# Side-chain swaps in a nanobody against a T9SS sorting domain

The target was a T9SS type A sorting domain-containing protein from Carboxylicivirga.

Target sequence: MVTLTGVSTLATNLSNEDLYKSLKVYPNPVINEMTIDITNDMAKQIRVFNSTGRIVKAFVQSNELNSIPMGDLPQGIYFLQIKLESSDTTLTRKIVKR

Starting nanobody, numbered sequentially rather than by an antibody scheme: QVQLQESGGGLVQAGGSLRLSCAASRSIDNILATNWYRQPPGMQRELVATINSLDYITYADSVKGRFTISRDRARNTVYLQMNSLKPEDTGVYYCNAVEAGESWDTNDDYWGQGTQVTVSS

Predicted starting complex, target first:
Amino acid sequence: MVTLTGVSTLATNLSNEDLYKSLKVYPNPVINEMTIDITNDMAKQIRVFNSTGRIVKAFVQSNELNSIPMGDLPQGIYFLQIKLESSDTTLTRKIVKR
Amino acid sequence: QVQLQESGGGLVQAGGSLRLSCAASRSIDNILATNWYRQPPGMQRELVATINSLDYITYADSVKGRFTISRDRARNTVYLQMNSLKPEDTGVYYCNAVEAGESWDTNDDYWGQGTQVTVSS
Repeated sequence: MVTLTGVSTLATNLSNEDLYKSLKVYPNPVINEMTIDITNDMAKQIRVFNSTGRIVKAFVQSNELNSIPMGDLPQGIYFLQIKLESSDTTLTRKIVKR
Repeated sequence: QVQLQESGGGLVQAGGSLRLSCAASRSIDNILATNWYRQPPGMQRELVATINSLDYITYADSVKGRFTISRDRARNTVYLQMNSLKPEDTGVYYCNAVEAGESWDTNDDYWGQGTQVTVSS
């Protein structure tokens, strides 16, 4: 496992903007499954909540989790939260479900 | 562990305005959303407006353009400004805060007691 602190510290510290860019989530809009792609880090915890704040999906993982089934959710706006393995940093993305 | 106190309801003539307040007992670092619901007489509770931890805001179609939700983080308070009120807006208005629970996969859900809004024609 390679963490941001383990690898990035050997070269340079990453900025907050660089950490935000390290997370790619697609497709958005999503119909059936969305892919989570994190550069040089891993998701420790992942959750999805709806517009009223209700958690509708949650995963606690130590391995690479790169596909989230979304097909069982009603159409609407959702928010993906990811806590990174390397830190207490939580990244959030708006997801449109169609 | 969050206690919500609502205020600002009352009787108002159609076309009038009210501002509802929902004060939380503490700063909410784990908040995911604060929501306003209303329950018209004899009807089911319905969502009116949301504001989430990223300041993303939604409104029910029936209130869009007339109601505005906002947040004052320093006062731990969420507001619902209600303009151009109609008799159809009559009901009990509830504030709801949804926080991430101790487990990653759970919510803690808090409700105010509700405040009556009555709009006369």

All structures and binding effects described here were inferred by computation, not observed in experiments.

## Design 1: L32T, A33V, V98I

In the nanobody's CDR1, L32 rested on target F49, G53 and I55, and A33 on target T52. In CDR3, V98 lay against target G53 and R54. Together, the swaps were expected to reduce affinity sharply relative to the starting design.

V33 added contact with G53, but T32 kept only F49, and I98 only G53. Binder N107 also lost its hydrogen bond to the target's I55 backbone. The changes in size probably disturbed a close fit around this target loop.

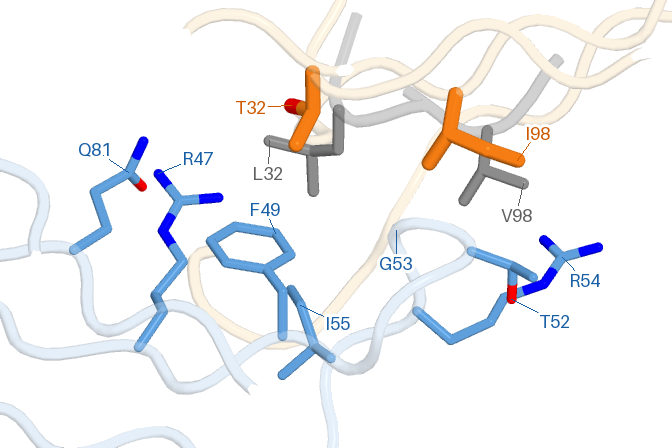
L32T and V98I near target F49, G53, R54 and I55, with old side chains gray, new ones orange and target residues blue. Each close-up shows one of several predicted models, with close polar atoms joined by dashes; the discussion ignores those that don't recur across predictions.

## Design 2: A33T, N52F, W104S, T106M

Binder A33 touched target T52, N52 in CDR2 met target F79, and T106 grazed target I55. W104 in CDR3 covered target Q45, I46, R47 and K83 and hydrogen-bonded to I46 and R47. A large drop in affinity was predicted.

No reliable bound arrangement emerged. Serine cannot replace tryptophan's broad ring, a plausible cause, although the other swaps may have contributed.

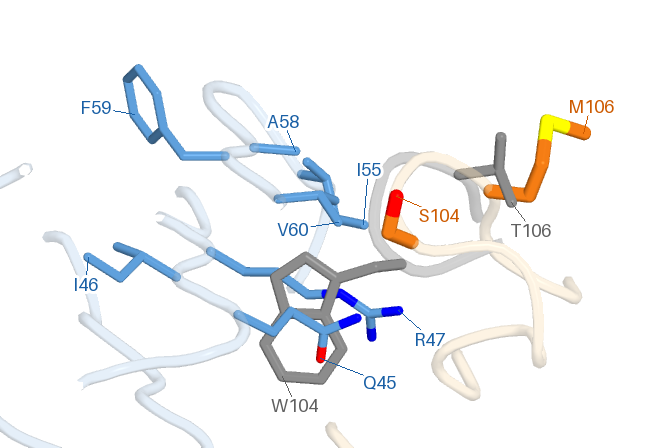
W104S and T106M beside target Q45, I46, R47 and I55.

## Design 3: E99R

Binder E99, in CDR3, had no lasting contact with the target. Reversing its charge was expected to enhance affinity, and this became the best design so far.

R99 made no lasting contact either, so the contacts did not explain the gain.

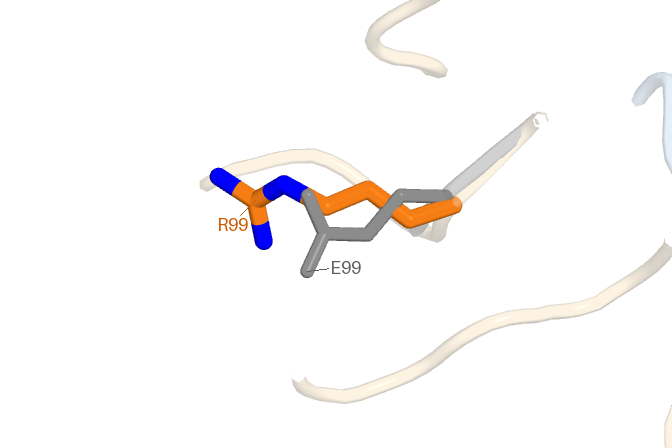
E99R, with no target residue near enough to be drawn.

## Design 4: Y56F, T58N, D105M, D109G

In CDR2, Y56 lay on target I77, F79 and K94, while T58 brushed target S51. In CDR3, D105 skimmed target I55 and A58, and D109 formed a salt bridge with target R54. Against design 3, the combination was expected to reduce affinity greatly.

The complex could not be modelled with confidence. Glycine cannot form the salt bridge and phenylalanine lacks tyrosine's hydroxyl, but neither loss was tested alone.

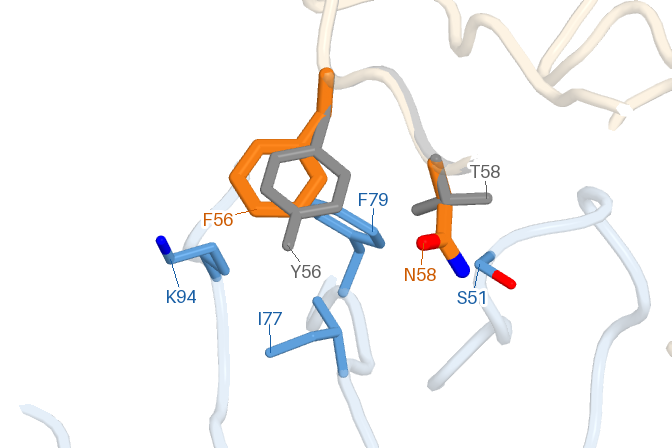
Y56F and T58N, overlaid on the earlier pose, near target S51, I77, F79 and K94.

## Design 5: G101T, E102P, D105T

Within CDR3, G101 and E102 had no persistent target contacts, and D105 only grazed target I55 and A58. Predicted affinity fell far below that of design 3.

The T101 backbone hydrogen-bonded to target R47, P102 brushed R47, F49 and I55, and T105 held no steady contact. In CDR2, N52 and L54 lost target F79, and Y56 lost target I77. A stiffer CDR3 may have shifted the nanobody away from this hydrophobic patch.

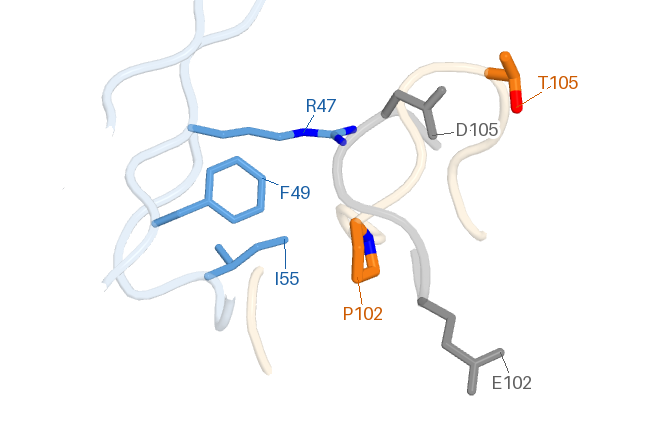
D105T and E102P near target R47, F49 and I55, with the old binder overlaid on the new pose.

## Design 6: N30D, S53V, D105T

N30 in CDR1 had no steady target contact, S53 in CDR2 just reached target F49, and D105 skimmed target I55 and A58. These swaps were expected to leave affinity about unchanged, so design 3 stayed in place.

D30 remained unengaged, while V53 settled against F49 and T105 against A58. Binder W104 lost its hydrogen bond to target I46, perhaps offsetting the added packing.

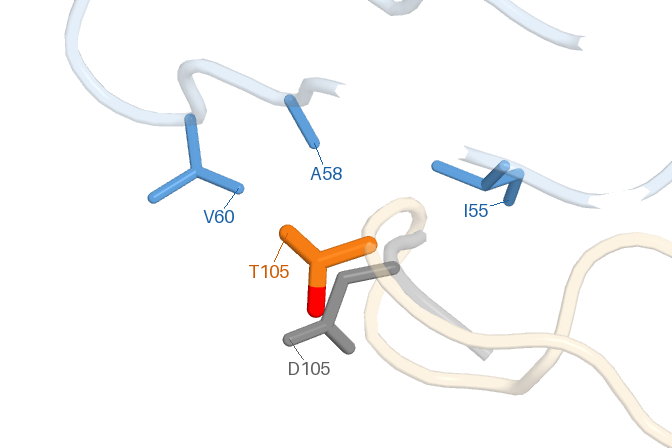
D105T beside target I55, A58 and V60.

## Design 7: L32R, N35P, W104Y

Binder L32 contacted target F49, G53 and I55. N35 sat against target T52 and hydrogen-bonded to its backbone, while W104 spanned target Q45 to R47 and K83. The set was expected to reduce affinity severely.

Its placement on the target was uncertain. Each swap offered a possible cause: arginine brought charge to a hydrophobic patch, proline could not donate a hydrogen bond, and tyrosine supplied a smaller ring.

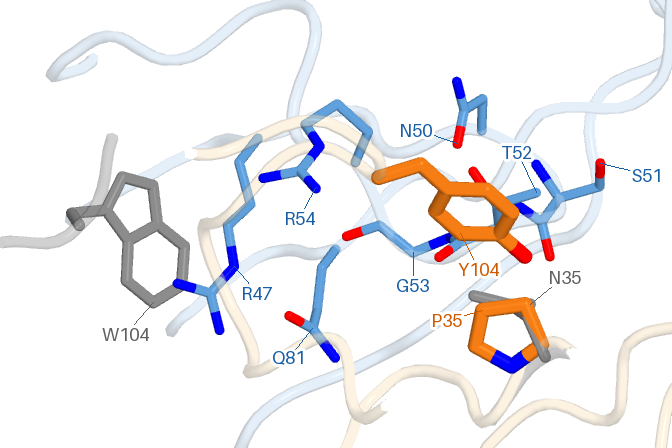
W104Y and N35P, overlaid on the earlier pose, near target R47, T52 and Q81.

## Design 8: N52A, G101T, D105T

Binder N52 lay against target F79, G101 had no steady partner, and D105 lightly touched target I55 and A58. The swaps were expected to enhance affinity over design 3. They joined E99R in the best design so far.

A52 kept F79, T105 rested on A58, and T101 made no lasting contact. Nearby, binder S53 gained packing on target F49 and F79, and L54 on target K94. A small nonpolar residue at 52 may have let CDR2 sit closer, though its effect was not isolated.

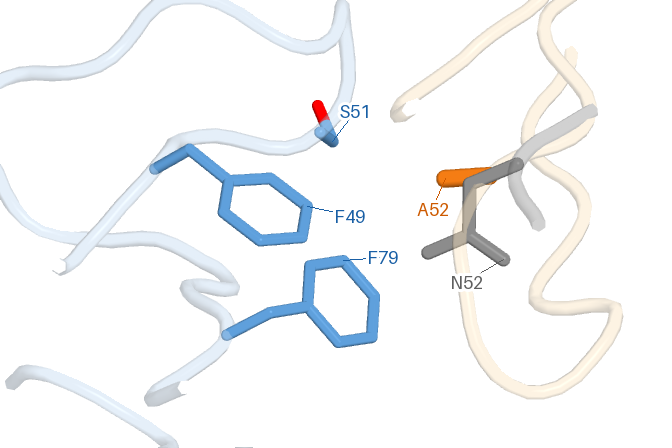
N52A beside target F49, S51 and F79.

## Design 9: N107F

N107 in CDR3 hydrogen-bonded to the backbone of target G53 and I55 and leaned on R54 and I55. Phenylalanine here was expected to reduce affinity sharply compared with design 8.

F107 still touched R54 and I55, but the hydrogen bonds disappeared, and binder V98 lost R54. A new hydrogen bond from binder W104 to target Q45 apparently did not compensate. The exposed target backbone seemed to need a polar partner.

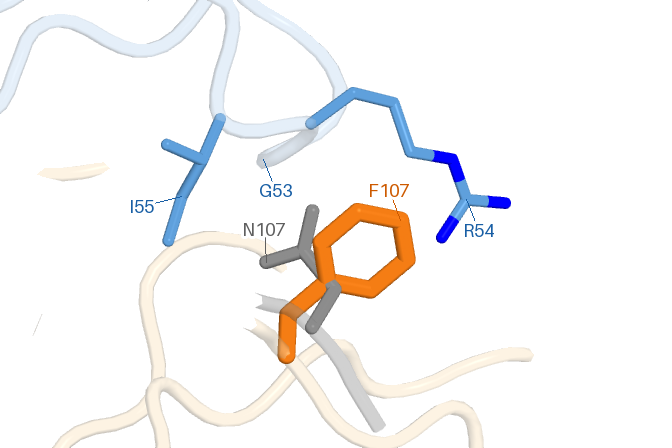
N107F against target G53, R54 and I55.

## Design 10: V98A

Binder V98 nestled against target G53 and R54. Trimming it to alanine caused a large predicted loss of affinity.

No dependable pose was found. Valine's branched side chain probably filled space against the target loop or supported CDR3. Extra bulk was no obvious answer either, since design 1 had included isoleucine here.

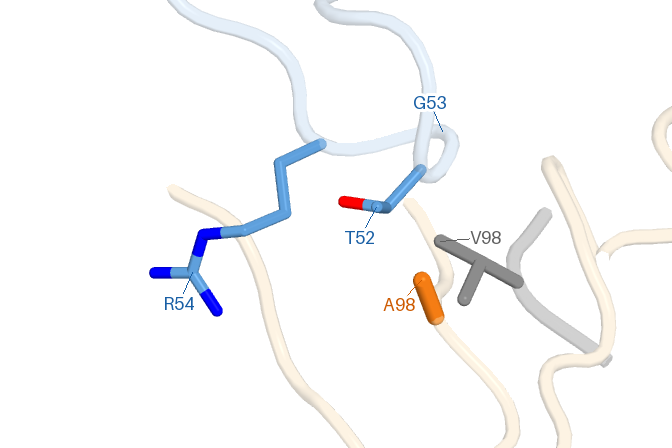
V98A near target T52, G53 and R54.

## Design 11: N30D

Binder N30 had no stable partner on the target. With aspartate in its place, expected affinity was much the same as for design 8, and the swap was not kept.

D30 did form a salt bridge with target R47. Exposed charge pairs often gain little because both partners must give up water, which may have applied here.

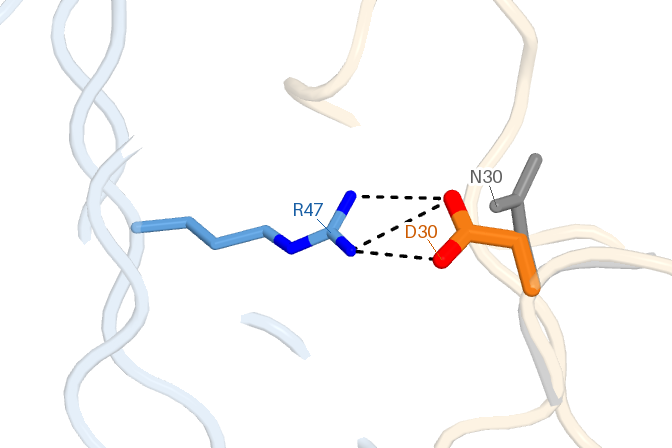
N30D beside target R47.

## Design 12: N107L

This swap put leucine, a nonpolar residue of similar size, in place of the asparagine that hydrogen-bonded to target G53 and I55. It was expected to reduce affinity greatly.

L107 packed against target R54 and I55 without those bonds. Binder L32 lost I55, and V98 lost R54. Since leucine and phenylalanine both fared badly, the missing amide was a likelier cause than bulk alone.

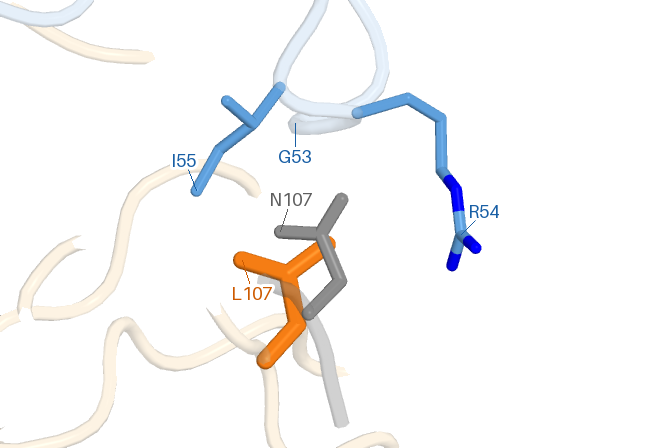
N107L against target G53, R54 and I55.

## Design 13: L54F, Y56F, A100E, T105L

In CDR2, L54 contacted target F79, T92 and K94, and Y56 contacted target I77, F79 and K94. In CDR3, A100 grazed target R47 and I55, while T105 rested on target A58. The prediction was for much weaker binding than design 8.

The binding mode was unresolved. Larger side chains may have crowded the interface. Y56F had also appeared in design 4, but again its share could not be separated.

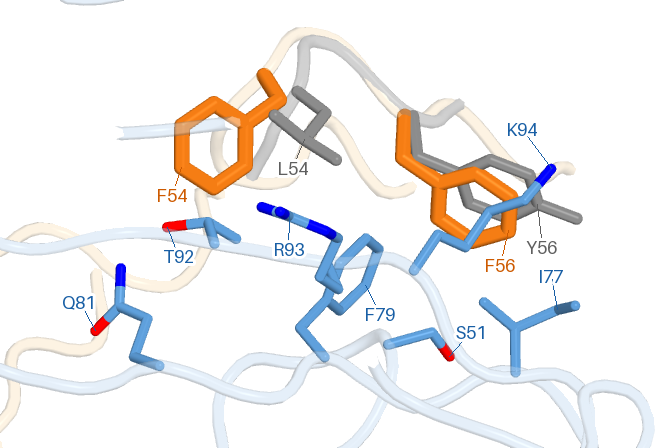
Y56F and L54F, overlaid on the earlier pose, near target I77, F79, T92 and K94.

## Design 14: S53L

Binder S53 lay against the rings of target F49 and F79. No appreciable change in affinity was expected with leucine, and design 8 remained the best design so far.

L53 packed only on F49, and binder L54 lost target K94. Greater hydrophobicity seemed to bring little without a matching shape.

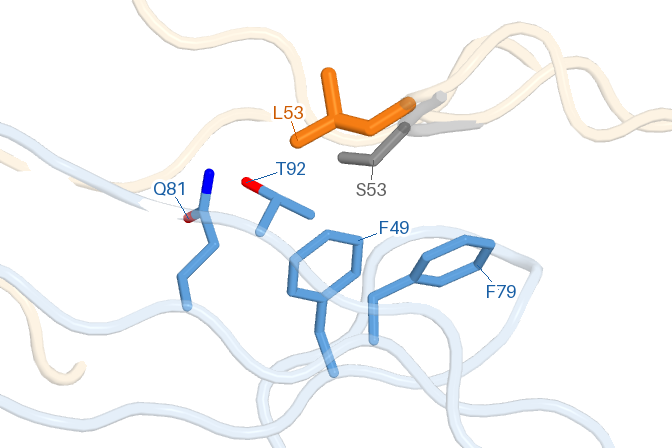
S53L near target F49, F79, Q81 and T92.

## Design 15: T50V, A52E, L54G, V98A

Binder T50 skimmed target S51 and T52, and A52 touched target F79. L54 covered target F79, T92 and K94, while V98 met target G53 and R54. Together, these swaps were expected to reduce affinity heavily.

Modelling gave no trustworthy complex. V98A had done the same alone and may have sufficed. Placing a charge beside F79 and deleting leucine's side chain could have added to the loss.

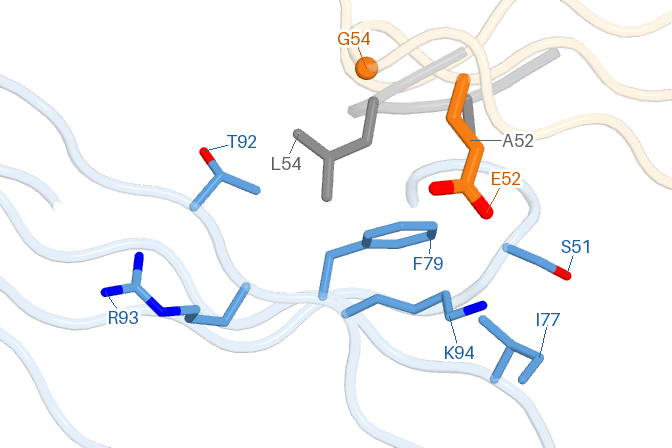
L54G and A52E, overlaid on the earlier pose, near target F79, T92 and K94.

## Design 16: N30D, S53V, E102P, D108E

Binder S53 contacted target F49 and F79, whereas N30 in CDR1 and E102 and D108 in CDR3 had no steady partners. The combination was expected to enhance affinity over design 8 and was carried forward as the best design so far.

V53 kept both rings and added target T92. D30 brushed target R47, P102 brushed target Q45, and E108 stayed unengaged. Binder A100 gained packing on R47, while L54 lost target K94. Compact valine may have fitted better than leucine, but no swap could be credited alone: S53V had also appeared in the neutral design 6, and E102P in the unfavorable design 5.

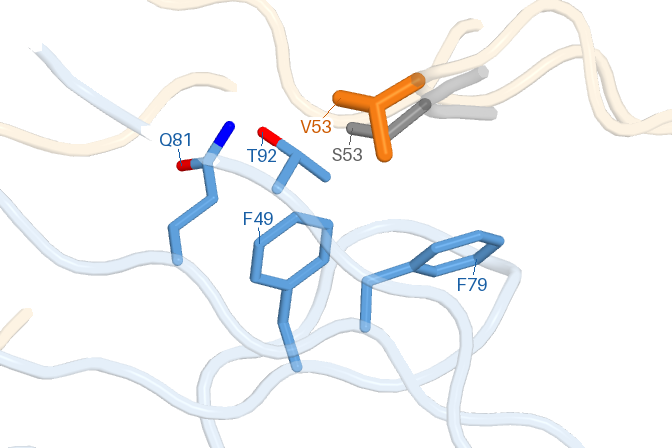
S53V near target F49, F79, Q81 and T92.

## Design 17: N35Y, V98L, T106K

Binder N35 hydrogen-bonded to the backbone of target T52, V98 lay against target G53 and R54, and T106 grazed target I55. Relative to design 16, expected affinity dropped steeply.

No convincing pose was obtained. Tyrosine and leucine may have been too large to fit beside the target loop, though lysine's contribution could not be excluded.

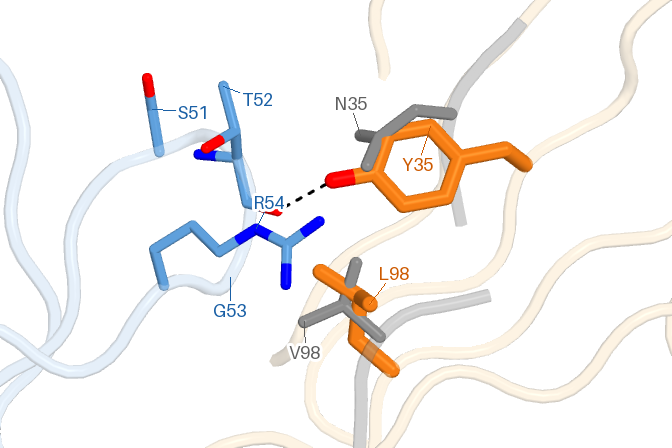
V98L and N35Y near target S51, T52, G53 and R54.

## The resulting nanobody

Design 16 was the best overall, with a confidently modelled interface and a predicted affinity far above the starting design's. It carried N30D, N52A, S53V, E99R, G101T, E102P, D105T and D108E.

Final sequence: QVQLQESGGGLVQAGGSLRLSCAASRSIDDILATNWYRQPPGMQRELVATIAVLDYITYADSVKGRFTISRDRARNTVYLQMNSLKPEDTGVYYCNAVRATPSWTTNEDYWGQGTQVTVSS

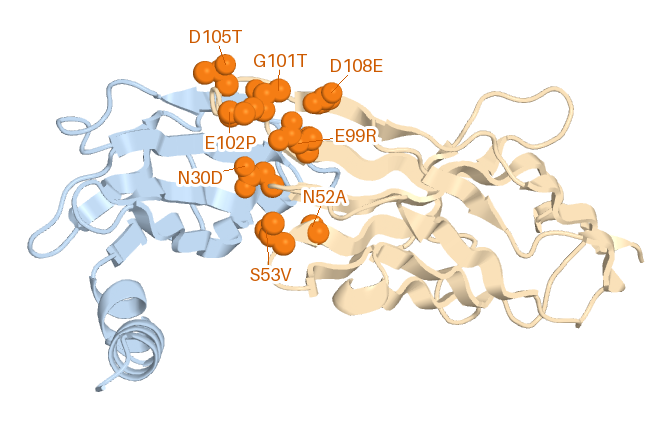
The final complex, with the target pale blue, the binder pale orange and side chains that differ from the start as orange spheres.

## What the target wanted from a binder

The predictions favored a close fit around the target loop from T52 to I55. The clearest requirements were binder N107, whose amide bonded to the loop's backbone, and V98, for which every replacement tried came with a large predicted loss. Binder L32 and A33 added nonpolar packing, N35 a backbone hydrogen bond, and D109 a salt bridge to target R54, although these were only changed in combinations.

On the target surface formed by F49, I77, F79 and T92, the favored CDR2 combined small A52 and compact V53 with L54 and Y56. The broad ring of binder W104 covered target Q45 to R47 and, in the final model, Q81 to K83 and T90. Binder T105 rested on target A58, and arginine was preferred to glutamate at binder position 99 for reasons the contacts did not reveal.

The predictions argued against nonpolar replacements for N107 and against shrinking V98. Less directly, they discouraged a smaller residue at 104, bulk at 35 or 98, and charge at 32 or 52. An extra salt bridge at 30 or a larger hydrophobic residue at 53 brought no expected benefit alone.